# Fitting an antibody to a bacterial S4 domain

The surface covered by this antibody was built around a short helix, with exposed strands on one side and a loop running into a second helix on the other. It belonged to a bacterial RNA-binding S4 domain-containing protein.

Target sequence: MNVQHFELDREFITLDNLLKFLAIASSGGAAKVMVAEGLVKVNGEIEQRKTRKLRAGDVVRVHGGEEIHITGGVSPQ

Starting antibody Fv: VH: EVQLVQSGAEVKKPGASVKVSCKASGYSFTNNWIHWVRQAPGQGLEWIGGIYPNFGRTKYRQKFQGRVTMTADTSTSTVYMELSSLRSEDTAVYYCARSGSPRFALSSFGPFAVWGQGTLVTVSS VL: DVQVTQSPSSLSASVGDRVTITCRSSQSLEDDEDTSELSWYLHKPGKAPQLLIYEASNRESGVPDRFSGSGSGTDFTLTISSLQPEDFATYYCMQTESSLQTFGQGTKVEIK

Here is the predicted structure of the unmutated complex.
């Protein structure tokens, strides 16, 4: 399991934009499909809202892939 | 001030490798993608690939897959692009550029607003 | 994957002319919020490319207002309302909707 830390420079990033930003998804459309298909968990639960807001303390897990810990932004959460 | 400063011109023989550096300053180095773009004489701009230094995550255009390697050294805020098995058609000016900006809505692939000065690589016998 | 094609590949113009360059994408560049992932660049020999327009229509800071961008979906246009001597250059569009960014082949604007 490869654990990565993503440091926010803003209040939040949406789930689909995180996947696009990190090039986990090959496009914005691909990111939305990944989320809709249940390939992504947030804080241990499958998340199907592509625009789910992610803030410091949230944990994103991509099926068959990375675990991403959101840090920075507003502290403490 | 955001700046990207590249290493100097190189002359190489076919079959050799070249490693071009791109030193970043004035921003959070690890949290922004750096891309490489080249222009061969008489040709247009060609995107080669990019690297996200924080994770060391790379994306390469398929044409370059297997010949290009991008790496980052966070201690010096420097990205490197190494191109191996050089051919005469690899003669070009190579640019690094930064994508991703706080003012662009949430996309890592956003426009390239900041560019290095370019590095001429000449491949000749 | 996503291809962008510019037209024309070159043109000759005089100072003061209105110049129009088009870019067509093989796929829509719109996201769900109607933001177009297309940018325009100016490139002169010996200089780094310069960003002119981002998100199809937004002028980058410091770019003269004679440059404008328009379009959506698959069809985009860069317009120079009154060509100046410093505008003779090659212009490129670039799509950023996919992680494999693609430049158009370029449009060379030359002195008539």
């Amino acid at each position: 399991m490869n654990v990565q830390h993503f440091e926010l420079d803003r209040e939040f990033i949406t789930l689909d934009n995180l996947l696009k930003f990190l090039a986990i998804a090959s496009s914005g459309g691909a990111a939305k499909v990944m989320v809709a298909e249940g390939l992504v968990k947030v804080n241990g639960e499958i998340e199907q809202r592509k625009t789910r807001k992610l803030r410091a303390g949230d944990v994103v897990r991509v099926h068959g892939g990375e675990e991403i810990h959101i840090t920075g932004g507003v502290s403490p959460q | 001030e955001v700046q990207l400063v590249q290493s100097g011109a190189e002359v190489k023989k076919p079959g050799a490798s070249v490693k071009v550096s791109c030193k970043a300053s004035g921003y959070s180095f690890t949290n922004n993608w750096i891309h490489w773009v080249r222009q061969a004489p008489g040709q247009g701009l060609e995107w080669i690939g990019g690297i996200y230094p924080n994770f060391g995550r790379t994306k390469y255009r398929q044409k370059f897959q297997g010949r290009v390697t991008m790496t980052a050294d966070t201690s010096t805020s420097t990205v490197y692009m190494e191109l191996s098995s050089l051919r005469s058609e690899d003669t070009a000016v190579y640019y690094c550029a930064r994508s991703g900006s706080p003012r662009f809505a949430l996309s890592s692939f956003g426009p390239f607003a900041v560019w290095g000065q370019g590095t001429l690589v000449t491949v000749s016998s | 994957d996503v291809q962008v094609t510019q037209s024309p590949s070159s043109l000759s113009a005089s100072v003061g002319d209105r110049v129009t360059i088009t870019c067509r994408s093989s796929q829509s560049l719109e996201d769900d919020e109607d933001t177009s992932e297309l940018s325009w660049y100016l490139h002169k020999p010996g200089k780094a490319p310069q960003l002119l327009i981002y998100e199809a229509s937004n002028r980058e800071s410091g770019v003269p207002d004679r440059f404008s961008g328009s379009g959506s979906g698959t069809d985009f246009t860069l317009t120079i309302s009154s060509l100046q001597p410093e505008d003779f250059a090659t212009y490129y569009c670039m799509q950023t909707e996919s992680s494999l960014q693609t430049f158009g082949q370029g449009t060379k604007v030359e002195i008539k």

All structures and effects on binding here were computed, based on a structure prediction model's view of the interface, and none was measured. Antibody residues carry a VH or VL label and are numbered sequentially along each chain; residues without a label belong to the target. Each round mutated the parent, meaning the best design up to that point.

## CDR-H2 and the light-chain loops

Round 1 put histidine in place of VH Phe55, serine in place of VL Asp32 and tyrosine in place of VL Ser99, which made the antibody bind better in the prediction. In CDR-H2, VH His55 still lay against Gln4 and Leu22, but its polar ring traded packing on His5 for a hydrogen bond to that residue's backbone. In CDR-L1, a salt bridge to Lys32 gave way to a hydrogen bond with Asp16, while VL Tyr99 in CDR-L3 rested on Ser26. All three were carried forward, sharing the credit.

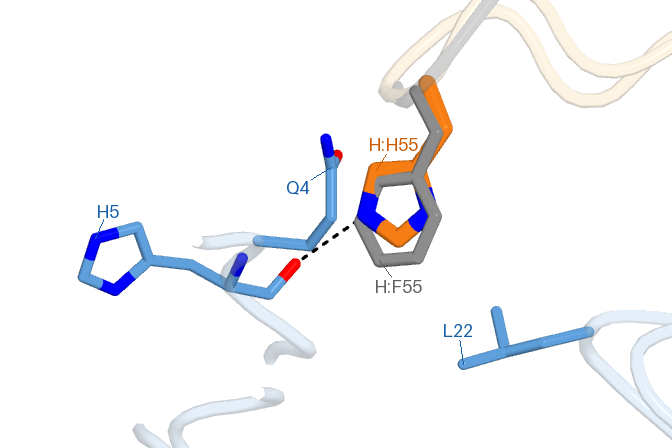
Histidine (orange) in place of VH Phe55 (gray), with target Gln4, His5 and Leu22 in blue. Dashes in these pictures mark polar contacts in a single prediction; only those that persist from model to model count as bonds in the text.

Round 2 brought tyrosine in place of VH Arg57 and histidine in place of VL Tyr99. The pair badly hurt predicted binding. The CDR-H2 arginine had formed a salt bridge with Glu66 and a hydrogen bond to the Leu22 backbone. Losing its charge may have mattered, but the variant could not be placed reliably on the target.

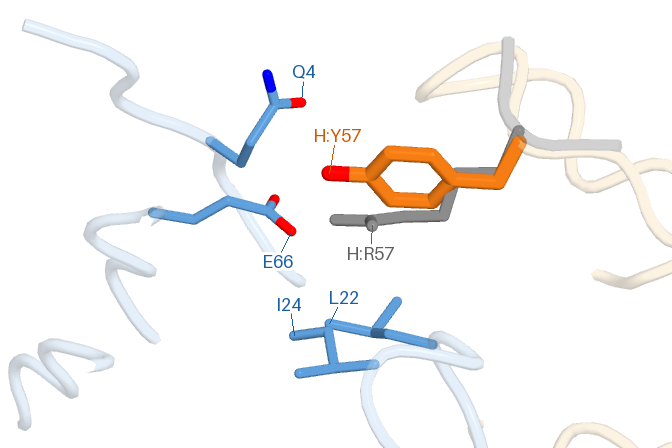
Tyrosine in place of VH Arg57, laid onto the parent's pose near target Leu22 and Glu66.

In round 3, the outcome of phenylalanine in place of VH Arg57 and tryptophan in place of VH Phe109 was a large predicted loss of binding. Phenylalanine could supply neither of the arginine's polar contacts, while the old CDR-H3 ring had only grazed Lys20 and Phe21. No dependable complex emerged to separate the two effects.

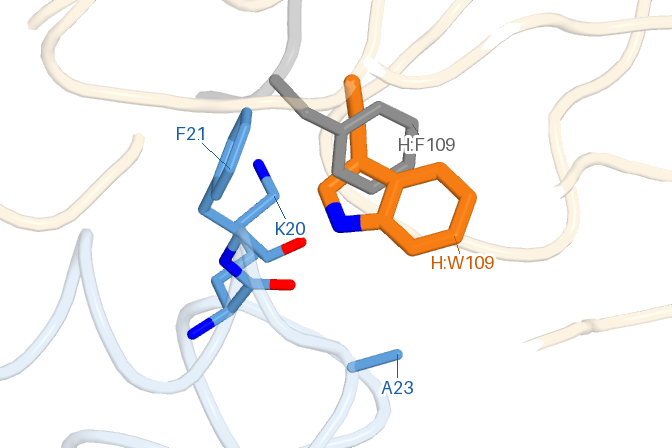
Tryptophan in place of VH Phe109, laid onto the parent's pose near target Lys20, Phe21 and Ala23.

The round 4 variant, with asparagine in place of VH Arg57 and alanine in place of VL Thr96, was a weaker predicted binder than the parent. VL Ala96 preserved the CDR-L3 backbone hydrogen bond to Lys20. The short, neutral VH Asn57 lost Glu66 and hardly reached Leu22, making it the likelier cause.

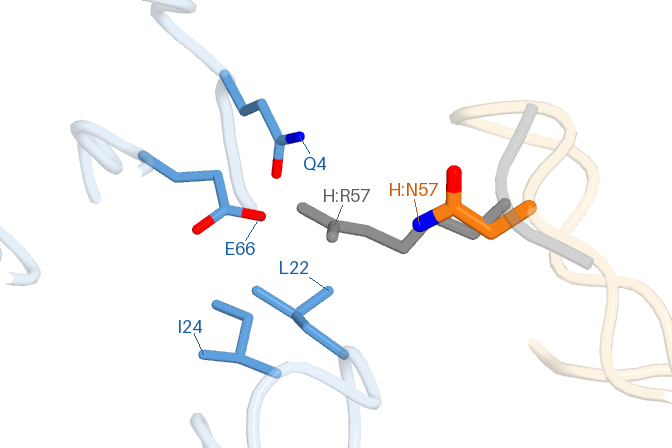
Asparagine in place of VH Arg57, with target Gln4, Leu22, Ile24 and Glu66.

## CDR-H3 and the central helix

In round 5, leucine in place of VH Phe109 and phenylalanine in place of VH Gly110 made the modelled antibody bind better. VH Leu109 nestled against Arg10, Ile13, Asn17 and Phe21. Where glycine had made no lasting contact, VH Phe110 covered Asn17, Lys20 and Phe21. The pose shifted and VL Glu97 lost its salt bridge to Lys20, but burying more of the helix probably outweighed that. Both mutations entered the parent.

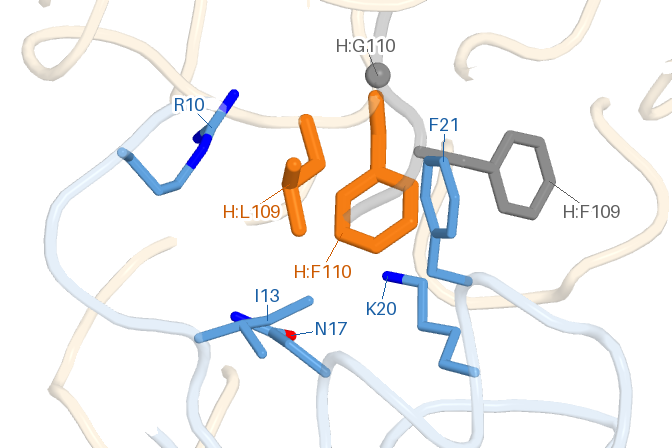
Leucine in place of VH Phe109 and phenylalanine in place of VH Gly110, with target Arg10, Ile13, Asn17, Lys20 and Phe21.

## CDR-H1 and CDR-L3

Round 6 tried tyrosine in place of VH Asn31 and threonine in place of VL Tyr99. Together they helped predicted binding, and both stayed. In CDR-H1, VH Tyr31 gave up a hydrogen bond to the Glu7 backbone and lay along His5, Phe6 and Glu7, while VH Ser28 picked up a bond to Glu7. VL Thr99 kept the tyrosine's contacts, and its small hydroxyl side chain added a bond to the Ser26 backbone.

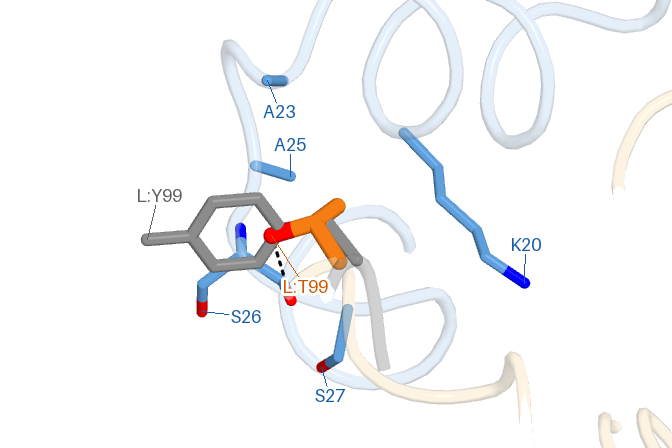
Threonine in place of VL Tyr99, with target Lys20, Ala23 and Ser26.

The result of round 7, tyrosine in place of VH Arg57 and valine in place of VL Thr99, was a computed loss of binding. VH Tyr57 hydrogen-bonded to Glu66, but the salt bridge and the bonds to Gln4 and Leu22 were gone. VL Val99, shaped like threonine without the hydroxyl, lost the side-chain bond to Ser26. Either change could have contributed.

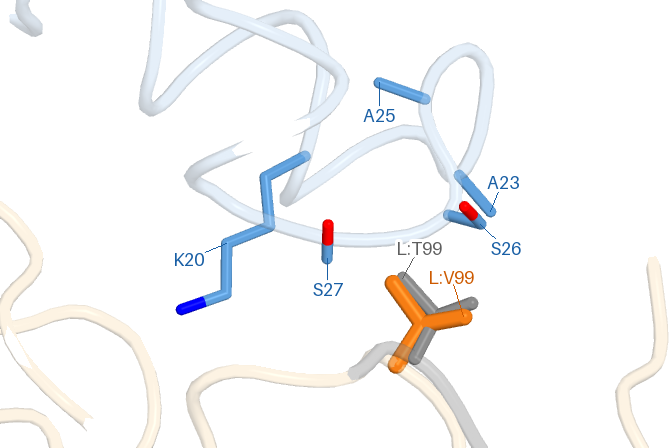
Valine in place of VL Thr99, with target Lys20, Ala23 and Ser26.

With aspartate in place of VH Trp33, serine in place of VH Arg98 and aspartate in place of VL Glu33, the round 8 variant was predicted to be a far weaker binder. Its position on the target was uncertain. VH Trp33 had covered Phe21 and Ala23 and donated a hydrogen bond to the Phe21 backbone, jobs ill suited to a small acid. That seemed a greater sacrifice than VH Arg98 brushing Asp9 or VL Glu33 resting on Thr51.

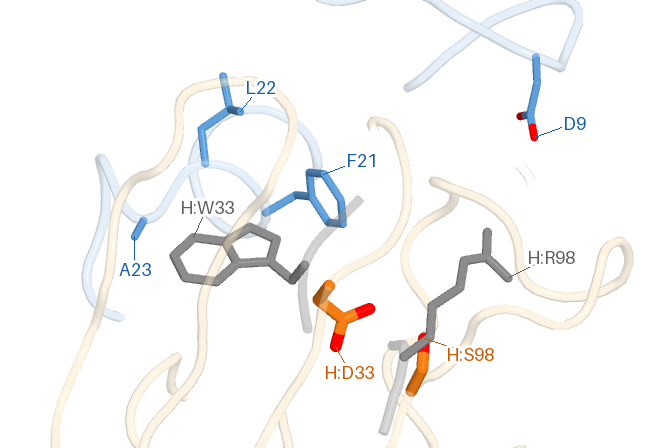
Aspartate in place of VH Trp33 and serine in place of VH Arg98, with target Asp9, Phe21, Leu22 and Ala23.

In round 9, threonine in place of VH Ser28 and tyrosine in place of VL Glu97 made predicted binding worse. VH Thr28 let go of Glu7. VL Glu97 had bonded to the backbone of Gly28 and Gly29 at the start of a helix, where negative charge is generally welcome. Tyrosine kept part of that network without the charge, and the salt bridge from VL Glu37 to Lys20 also disappeared.

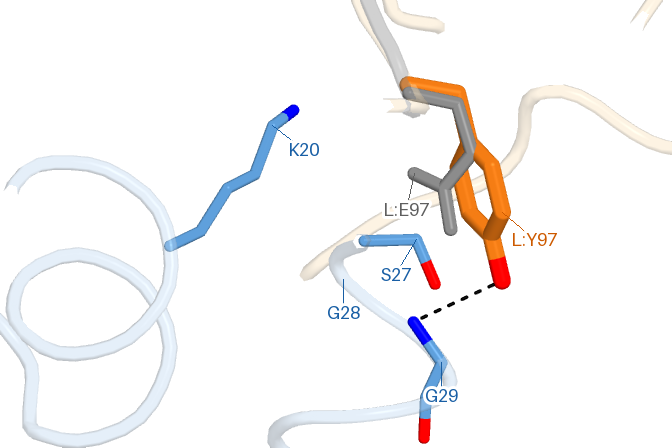
Tyrosine in place of VL Glu97, with target Lys20, Ser27, Gly28 and Gly29.

## The polar rim

Round 10 combined asparagine in place of VH Tyr31, glutamate in place of VH Ser107 and arginine in place of VL Ser32. The set helped computed binding and gave the next parent. VH Asn31 recovered its bond to the Glu7 backbone. In CDR-H3, VH Glu107 replaced a backbone hydrogen bond to Arg10 with a salt bridge. Where the serine had leaned on Lys32, VL Arg32 paired with Asp16, bonded to Thr14 and touched Thr51. The new charge pairs plausibly outweighed having arginine near the positive Lys32.

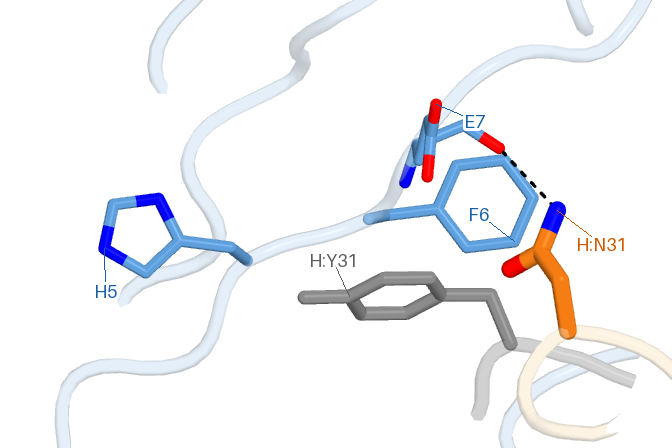
Asparagine in place of VH Tyr31, with target His5, Phe6 and Glu7.

In round 11, isoleucine in place of VH Asn31, tyrosine in place of VH Phe110 and aspartate in place of VL Glu97 produced a large predicted loss. VH Ile31 exchanged its hydrogen bond for packing against Glu7 and Asp9, while VH Tyr110 kept its packing and added bonds to Asn17. VL Asp97, one carbon shorter, apparently could not reach far enough to hold Gly28 and Gly29. Light-chain salt bridges to Asp16 and Lys20 broke too.

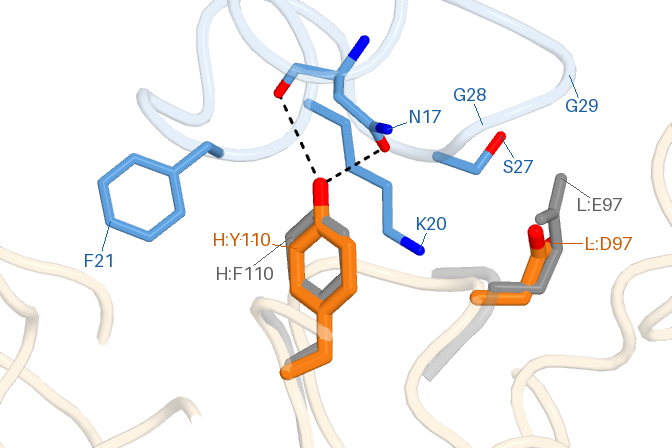
Aspartate in place of VL Glu97 and tyrosine in place of VH Phe110, with target Asn17, Lys20, Phe21, Gly28 and Gly29.

The round 12 variant had histidine in place of VH Arg57, isoleucine in place of VL Thr96 and threonine in place of VL Ser98, and was a much weaker modelled binder than the parent. Contacts at both VL positions were unchanged. VH His57 lost Glu66 and only skimmed Leu22, and nearby VH His55 lost its hold on His5 and Leu22, which pointed toward CDR-H2 as the cause.

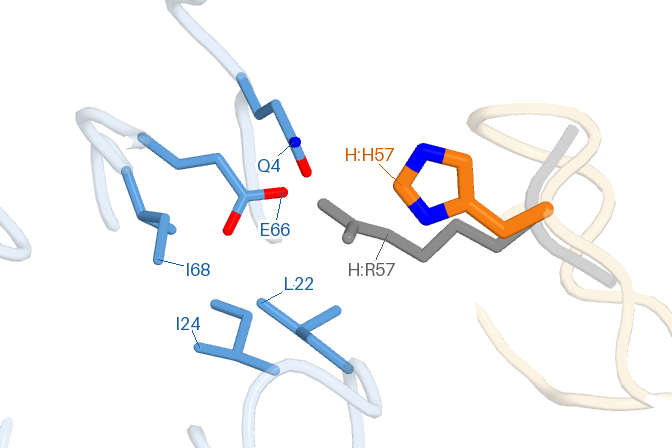
Histidine in place of VH Arg57, with target Gln4, Leu22 and Glu66.

In round 13, glycine in place of VH Phe104, serine in place of VL Arg32 and tyrosine in place of VL Glu97 made the antibody bind worse in the model. Removing the CDR-H3 ring ended its packing against Asp9 and Arg10. VL Ser32 held Asp16 by a hydrogen bond instead of a salt bridge, and VL Tyr97 kept Gly29 but lost Gly28. The cost may have been spread across all three.

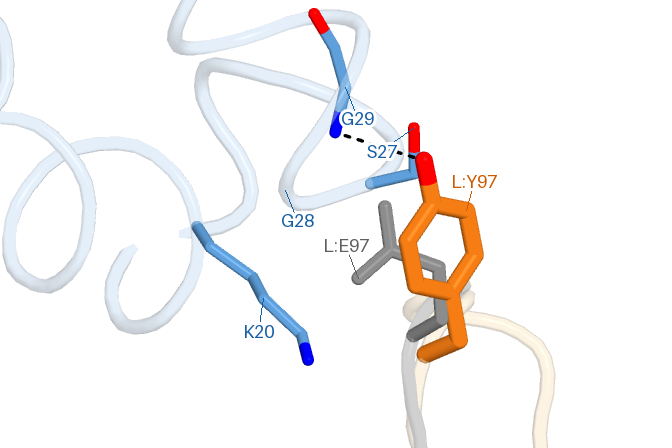
Tyrosine in place of VL Glu97, beside target Lys20, Ser27, Gly28 and Gly29.

## The Phe21 patch and its surroundings

Round 14 introduced tyrosine in place of VH Arg57, arginine in place of VH Leu109 and tryptophan in place of VH Phe110. They severely hurt predicted binding. Without a trustworthy pose, the reasons were conjecture: Glu66 lost its charged partner, a positive side chain replaced a leucine that had touched Arg10, and a bulkier ring had to fit over Lys20 and Phe21.

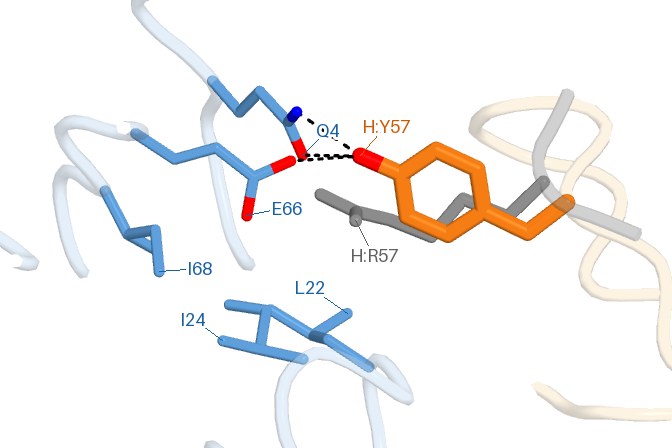
Tyrosine in place of VH Arg57, overlaid on the parent's pose near target Leu22, Glu66 and Ile68.

The outcome of round 15, phenylalanine in place of VH Tyr52, leucine in place of VL Glu97 and isoleucine in place of VL Thr99, was a drop in expected binding. In CDR-H2, VH Phe52 retained Phe21 and Leu22 and added Phe6. However, VL Leu97 lost the bonds to Gly28 and Gly29, and VL Ile99 lost the side-chain bond to Ser26 while gaining Ala23. Extra nonpolar contact seemed a poor trade for those hydrogen bonds.

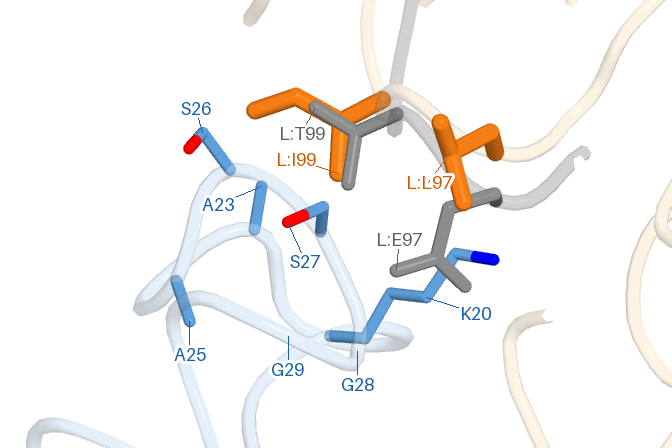
Isoleucine in place of VL Thr99 and leucine in place of VL Glu97, with target Lys20, Ala23, Ser26, Gly28 and Gly29.

Carrying leucine in place of VH Phe104 and arginine in place of VL Ser98, the round 16 variant was a far weaker predicted binder than the parent. VH Leu104 failed to keep the ring's contacts with Asp9 and Arg10. VL Arg98, like the serine, scarcely met Ser26 and Ser27. These contacts did not explain the size of the loss.

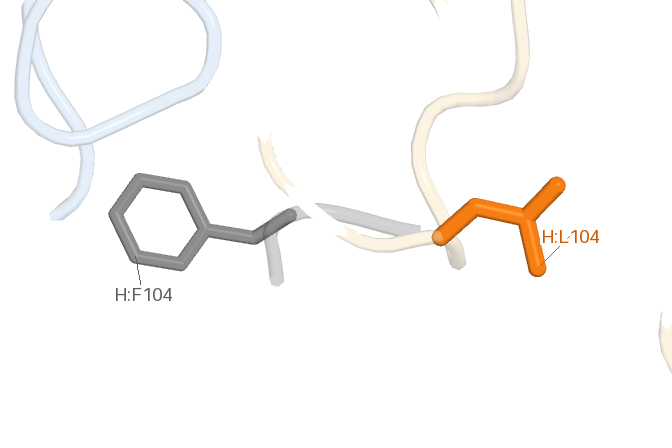
Leucine in place of VH Phe104, with the parent laid onto the new pose and no target residue close enough to draw.

In round 17, tyrosine in place of VH Trp33, aspartate in place of VH Glu107 and isoleucine in place of VH Phe110 made computed binding much worse. No reliable arrangement was found. Each substitute was smaller, so packing around Phe21 may have loosened from two sides while the acid fell short of Arg10.

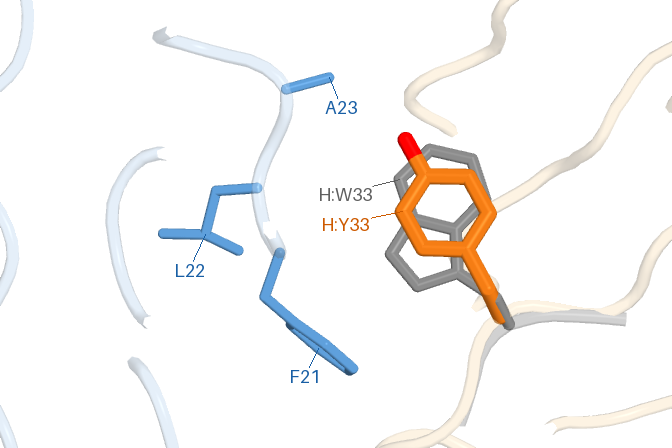
Tyrosine in place of VH Trp33, with target Phe21, Leu22 and Ala23.

## The whole interface

The round 10 design ranked best overall and was predicted to bind far better than the start, with a confidently modelled interface. It differed from the start by VH His55, VH Glu107, VH Leu109, VH Phe110, VL Arg32 and VL Thr99.

Its sequence: VH: EVQLVQSGAEVKKPGASVKVSCKASGYSFTNNWIHWVRQAPGQGLEWIGGIYPNHGRTKYRQKFQGRVTMTADTSTSTVYMELSSLRSEDTAVYYCARSGSPRFALESLFPFAVWGQGTLVTVSS VL: DVQVTQSPSSLSASVGDRVTITCRSSQSLEDREDTSELSWYLHKPGKAPQLLIYEASNRESGVPDRFSGSGSGTDFTLTISSLQPEDFATYYCMQTESTLQTFGQGTKVEIK

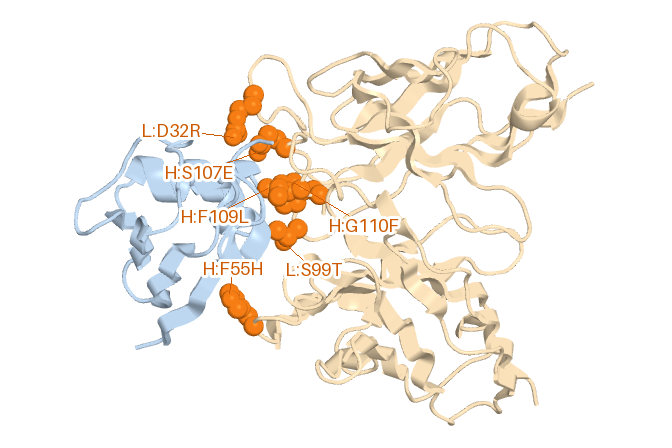
The final complex, with the target pale blue, the antibody pale orange and side chains that differ from the start as orange spheres.

The predictions favored hydrophobic cover over the central helix: VH Trp33, VH Tyr52 and VH Phe110 around Phe21, extended by VH Leu109 at Ile13 and VH Phe104 at Asp9 and Arg10. Around it, they favored long, complementary charges, with VH Arg57 facing Glu66, VH Glu107 facing Arg10, VL Arg32 facing Asp16 and VL Glu37 facing Lys20. Exposed target backbone was best met by polar side chains: VH His55 at His5, VL Thr99 at Ser26 and VL Glu97 at Gly28 and Gly29.

Because mutations always came in groups, these preferences were inferences. Still, every variant that replaced VH Arg57, VH Trp33, VH Phe104, VH Phe110 or VL Glu97 fell behind its parent. The predictions argued against resizing those rings, shortening or neutralizing the charged side chains, and trading hydrogen bonds along the Ser26 loop for nonpolar bulk.